Designing a minibinder against a pyridoxamine 5'-phosphate oxidase family protein

The starting design is a helical binder of 92 residues, set against a pyridoxamine 5'-phosphate oxidase family protein from an uncultured Fretibacterium species. Every structure and binding effect described here is computed, and none is measured.

Target sequence: MDKNWRTEYERILSAATEIALATSVGGVPNVRIVNFCQDPKCPGAIYFSTDRSNDKVAEFASNDRIAFTTIPRDGTAHVRTRDATVRRSGRSIGDMKALFLEQVPGFEEALEAIGDALDVYEIRIREAVVVTGFDAPGRVKFPD

Starting design: DFRRIARRLNRFFDRHGGSDAIRRFARYLLRKIADDPALMREADRAIDRIERMGGRSSKETAKAILRVLADLARRARNGSPRFSAFFFLNLF

Structure prediction before any mutation:
């Protein structure tokens, strides 16, 4: 049976709500959890929001190369990458509002309380590893 | 009572740090429990408790108070599971 690794990638990301997002500045790693959303019109990109004054934003500005993994709740299925970059999105929180409200639990309250302090960040994935079980993992590539 | 505890939160953040967003979110969460005196007393006591236990990292101390306020807001009469500590930590 042929596995469509793009379909598995999209399935796993759609079921996940969080990633563990790794940064590195001067060889010193850091990691935290962020909630993310996807835009079906923008394959190979995922989006998260954070307080623009947070330390992670300065880390992104210093080194935009990042890694992440989704966090499996049941079983072993996950998507991870070490070949991705992060940048502040040109899309506003208002542009992305519907996607965040649909996909990120509690985002309505965040908007109400501090929406004007939040920026949107885009992770562009060049290559990801897709793990569905004990079988050999798959790979998905996004050119450009 | 809300005003008194909100002033205590401001002084807490002045001593321990906290972005404008963290302070605003803390006040938002405090408003969610303002009509429940028992939850307000818990918030008041939590400020004292966290200040005694914190001190090493201003950022972690500021986030600790958000975690407590989020839990109290979840327990309020109109509380929602989406006020969980996981969500609030992920923004900061």

The binder's second helix lies along the target's Glu109 to Asp116, a stretch where acidic side chains flank the nonpolar Ala113 and Ile114. Its fifth helix and tail reach from the target's Phe107 to the strands bearing Asn35 and Asp51. This design is the current lead until a mutant surpasses it.

1. What happens with R24H and F83H? The binder's Arg24 forms a salt bridge with the target's Asp116, hydrogen-bonds to the Ala113 backbone and rests on Ile114. Binder Phe83 lies against target Glu109. Result: Predicted binding is much weaker. His24 only grazes the target, and His83 touches target Pro105 instead. Histidine, shorter and mostly uncharged, probably cannot replace arginine's salt bridge.

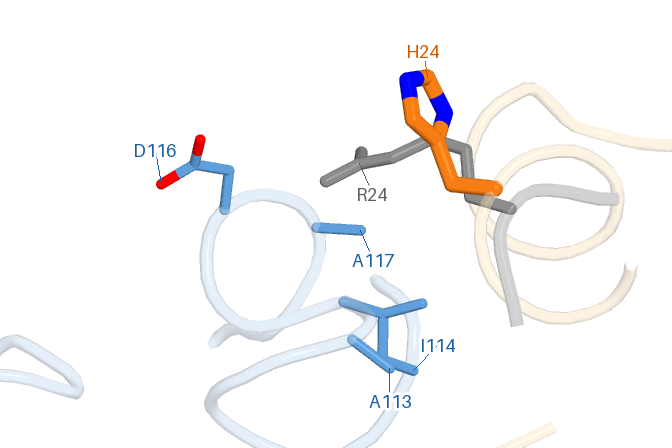
R24H beside target Ala113, Ile114 and Asp116, with the old side chain gray, the new one orange and target residues blue. Each close-up shows one of several predicted models, with close polar atoms joined by dashes; the text counts only contacts that most of the models share.

2. How do Y28R and R82I fare? Binder Tyr28 covers the target's Glu109, Glu112 and Ala113, hydrogen-bonding to Glu112, while binder Arg82 brushes target Pro105 and Gly106. Result: The mutant is a far poorer predicted binder. No reliable pose emerges, so contacts cannot explain why. Arginine might seem suited to glutamates, but it lacks tyrosine's broad ring.

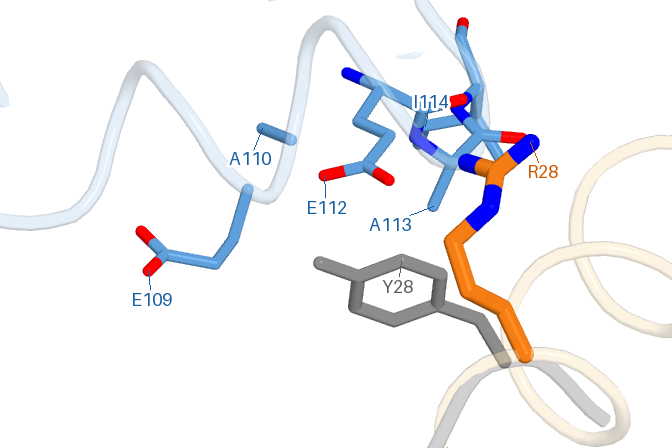
Y28R laid onto the earlier pose, near target Glu109, Glu112 and Ala113.

3. What if Y28R comes with A21T and R24L? Binder Ala21 nestles against the target's Asp51 and Ile114, while Arg24 and Tyr28 pair with target Asp116 and Glu112. Result: The set is predicted to impair binding severely. The binder's placement is uncertain, and the cost cannot be divided among the changes.

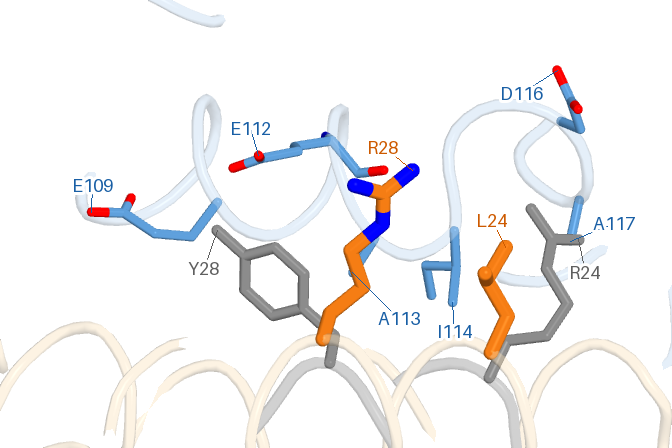
Y28R and R24L near target Glu112, Ala113 and Asp116.

4. What do R24S and Y28F do? They replace the binder's charged partner for target Asp116 and remove the hydroxyl facing target Glu112. Result: Together they are computed to be highly unfavorable. Ser24 hardly reaches the target. Phe28 still lies on the target's Glu112 and Ala113, but without the hydrogen bond, suggesting that a ring cannot offset the lost polar contacts.

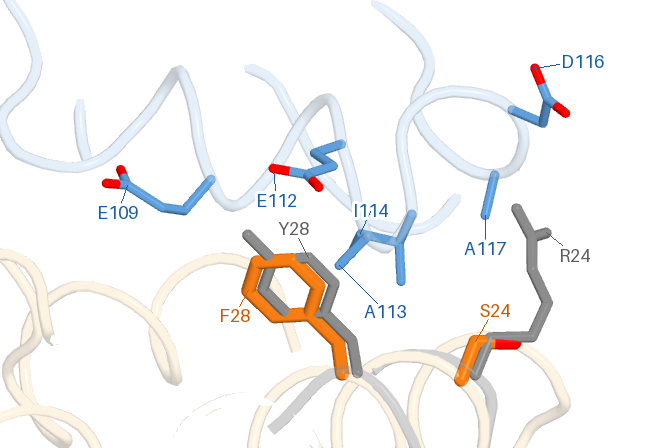
Y28F and R24S beside target Glu112, Ala113 and Asp116.

5. What about F87I and L91I, in the fifth helix? Binder Phe87 sits on the target's Gly106, Phe107 and Ala110, and the Leu91 backbone hydrogen-bonds to target Thr50 and Asp51. Result: Predicted binding is weaker. The pose shifts, Ile87 moves to target Ile114, and the Ile91 backbone bonds to target Asn54 instead. Binder Phe86 takes over target Phe107 and Ala110, hinting that this patch suits a ring.

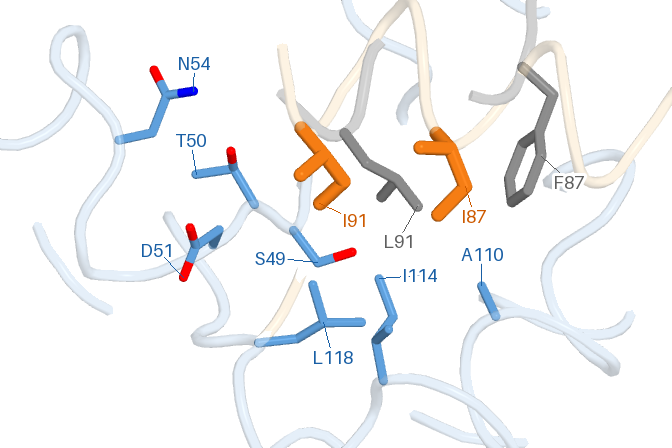
L91I and F87I among target Thr50, Asp51, Asn54 and Ile114.

6. Where do R24K, F25T and Y28W lead? Binder Phe25 covers the target's Ala113 and Ile114, between Arg24 on target Asp116 and Tyr28 on target Glu112. Result: This is a poorer predicted binder. Lys24 keeps the salt bridge, but Thr25 makes scant contact and Trp28 leaves target Glu112. Retaining a charge and a ring may limit the damage.

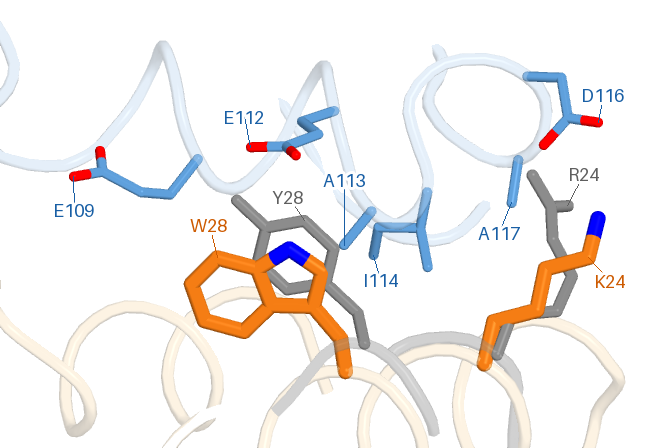
R24K and Y28W beside target Glu109, Ala113 and Asp116.

7. What follows from R45A and F83L? Binder Arg45, in the third helix, has no lasting target contact, and Phe83 leans on target Glu109. Result: The pair is predicted to be very harmful. The Leu83 backbone bonds to target Glu109, but the binder shifts and loses hydrogen bonds to the target's Glu18, Asp51 and Ala113. The contacts do not reveal which change causes the shift.

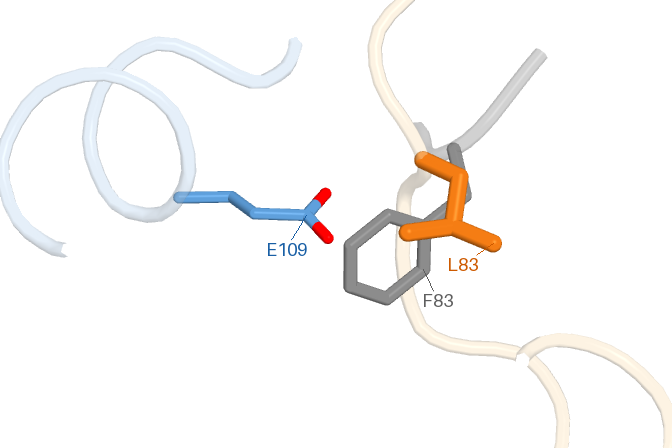
F83L next to target Glu109.

8. How does the binder respond to F87W and L91A? Its Phe87 occupies the patch around target Phe107, and Leu91 binds target Thr50 and Asp51 through its backbone. Result: Predicted binding is far weaker, with no dependable pose. Tryptophan may fit the patch badly, or alanine may leave the tail poorly supported.

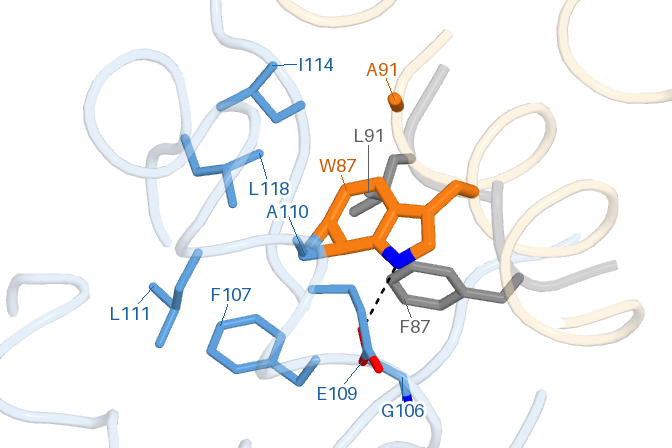
F87W and L91A near target Phe107, Ala110 and Ile114.

9. What comes of N10R, R49E and A73Y? These binder positions lie in the first, third and fourth helices, and none steadily touches the target. Result: Predicted binding is stronger, and this mutant becomes the current lead. Tyr73 rests on target Glu109 and hydrogen-bonds to it, binder Arg77 gains a salt bridge there, and Phe25 spreads onto target Glu109 and Ala110. Surrounding that glutamate plausibly helps, though Arg10 and Glu49, still out of contact, could contribute indirectly.

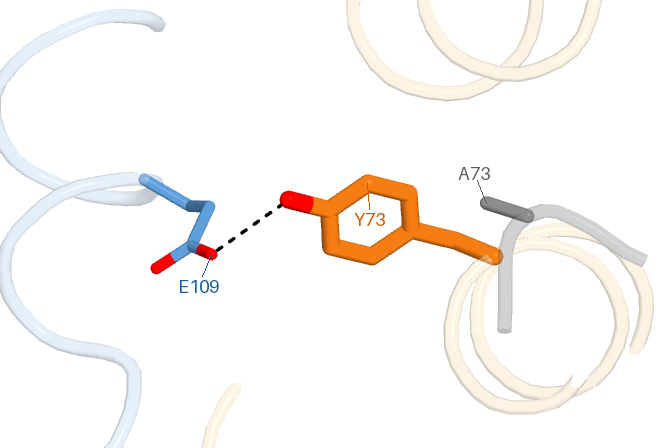
A73Y next to target Glu109.

10. What is the effect of R24S with F87L? Binder Arg24 pairs with target Asp116, and Phe87 now contacts the target's Asn35 and Val104 as well as Gly106, Phe107 and Ala110. Result: The changes are predicted to impair binding greatly. Ser24 touches only target Ile114, and in a shifted pose Leu87 moves toward target Ala113 and Ile114. Losing both salt bridge and ring probably unseats the binder.

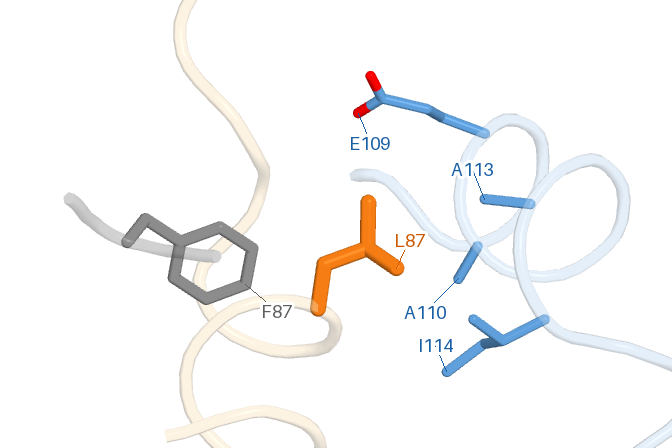
F87L, with the old binder laid onto the new pose, near target Ala110, Ala113 and Ile114.

11. And R77S, F87L and F92L together? Binder Arg77 pairs with target Glu109, and Phe87 sits by target Phe107. The terminal Phe92 lies on the target's Asp51 and Ile114, its backbone bonded to Asn54. Result: The combination is computed to be strongly unfavorable. Ser77 and Leu92 make no steady contact, and Leu87 just skims target Asn35. Leucine, though hydrophobic, seems a poor substitute for these flat rings.

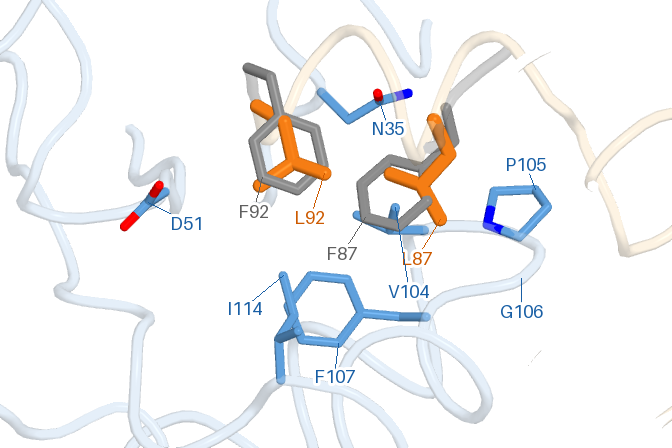
F87L and F92L near target Asn35, Asp51, Phe107 and Ile114.

12. What happens when Y28D and F87R introduce charges? Binder Tyr28 faces the target's Glu109 and Glu112, and Phe87 its Val104, Phe107 and Ala110. Result: The mutant is a much poorer predicted binder and finds no trustworthy pose. Aspartate would likely repel the glutamates, while arginine would bring charge to a largely nonpolar patch.

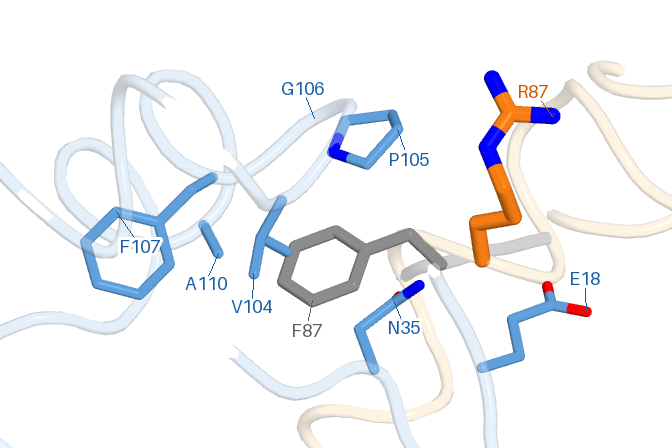
F87R near target Asn35, Val104 and Phe107.

13. How do F83L and F86Q play out? Binder Phe83 now only brushes the target's Gly106 and Glu109, and Phe86 has no consistent target contact. Result: The pair is predicted to improve binding and is carried into the current lead. Leu83 keeps the same light touch, and Gln86 grazes target Glu18, which explains little. F83L also appeared in mutant 7, so its effect may depend on the accompanying changes.

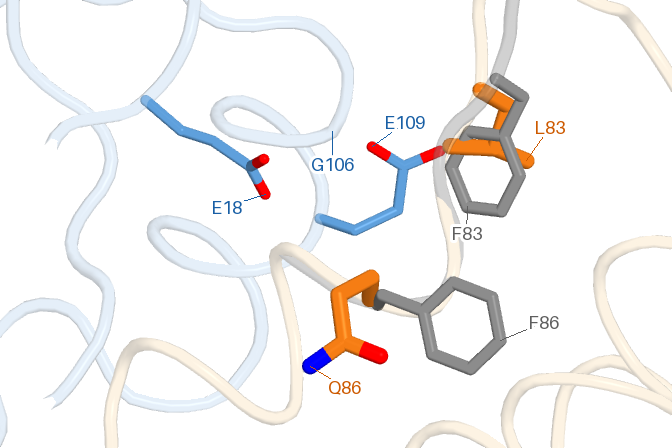
F83L and F86Q near target Glu18, Gly106 and Glu109.

14. What do Y28I and F92M bring? Binder Tyr28 hydrogen-bonds to target Glu112, and Phe92 covers target Asp51 and Ile114. Result: Predicted binding is much weaker. Ile28 touches target Glu112 and Ala113 without a hydrogen bond, and Met92 keeps only the backbone bond to target Asn54. A new salt bridge from binder Lys32 to target Glu112 apparently cannot make up for the missing rings.

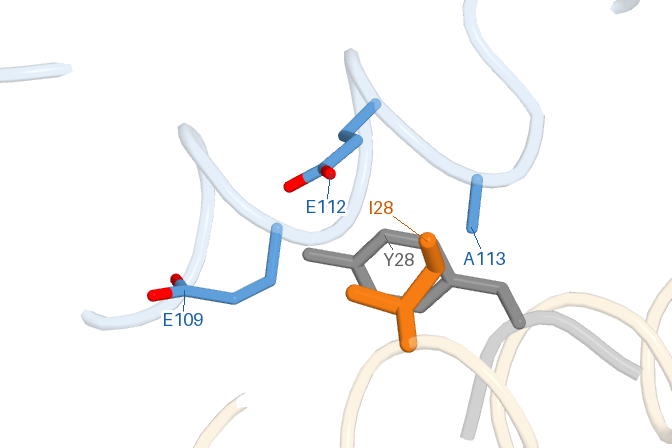
Y28I beside target Glu109, Glu112 and Ala113.

15. What about R24L and Y73I? The old binder residues meet target acids, Arg24 at Asp116 and Tyr73 at Glu109. Result: These changes are predicted to be very harmful. Leu24 touches target Ile114 and Asp116 but offers no charge, Ile73 loses contact, and binder Phe25 withdraws from target Glu109 and Ala110. The acids seem to need polar partners.

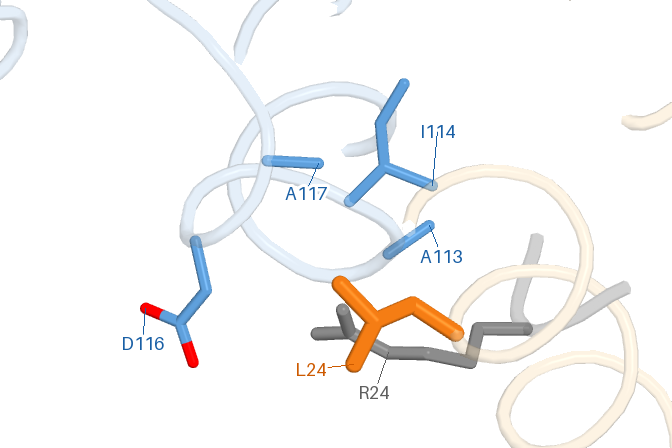
R24L beside target Ile114 and Asp116.

16. How do A21Y, Y28I and N90Q fare? Binder Ala21 tucks against target Asp51 and Ile114, and Tyr28 bonds to target Glu112. Binder Asn90 hydrogen-bonds to the target's Glu18 and Asn35 and touches Ile33. Result: The set is computed to be highly unfavorable, leaving the pose unresolved. Besides the lost ring at 28, longer side chains at 21 and 90 may crowd close-fitting sites.

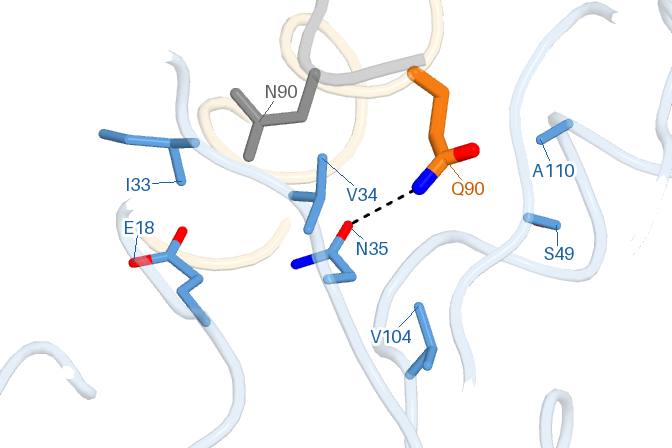
N90Q near target Glu18, Ile33 and Asn35.

17. What if Y28I is paired with F92N? Binder Tyr28 lies over the target's Glu109, Glu112 and Ala113, and Phe92 over its Asp51 and Ile114. Result: Predicted binding is far weaker, and the model cannot place the binder with confidence. Removing aromatic packing at these separate sites is a plausible cause.

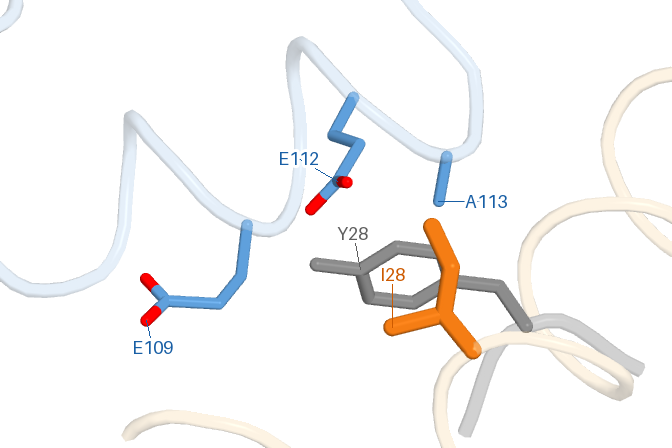
Y28I near target Glu109, Glu112 and Ala113.

The best design is mutant 13, which carries N10R, R49E, A73Y, F83L and F86Q. It is a far better predicted binder than the start, and its interface is modelled with confidence.

Final design: DFRRIARRLRRFFDRHGGSDAIRRFARYLLRKIADDPALMREADRAIDEIERMGGRSSKETAKAILRVLADLYRRARNGSPRLSAQFFLNLF

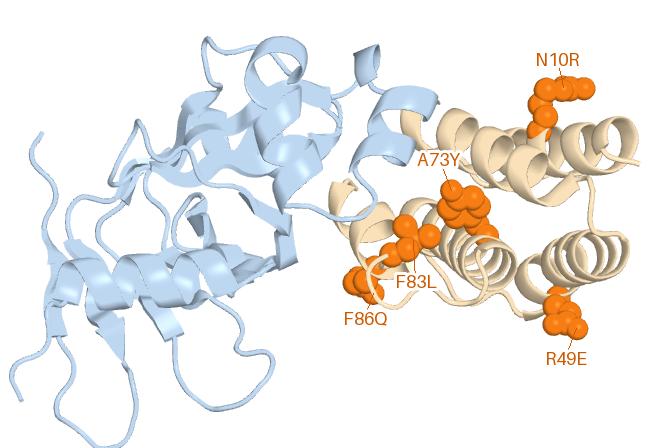
The final complex, with the target pale blue, the binder pale orange and side chains that differ from the start as orange spheres.

What does this target want from a binder? The changes always came in groups, so each preference is an inference. Along the target's acidic stretch, the predictions favor a long positive side chain at binder position 24 for Asp116, and tyrosines at 28 and 73, offering rings and hydroxyls to Glu112 and Glu109. They favor phenylalanine at binder positions 25, 87 and 92, covering the target's nonpolar surface around Phe107, Ala110, Ala113 and Ile114. Binder Ala21 is best kept small, Asn90 short and polar for target Glu18 and Asn35, and Leu91 in place, its backbone meeting target Thr50 and Asp51.

The predictions argue against removing the charge at binder position 24, putting charge at 28 or 87, or trading the central rings for aliphatic side chains. They favor preserving that core and varying positions at its edge or beyond, with care, since even those can accompany a shifted pose.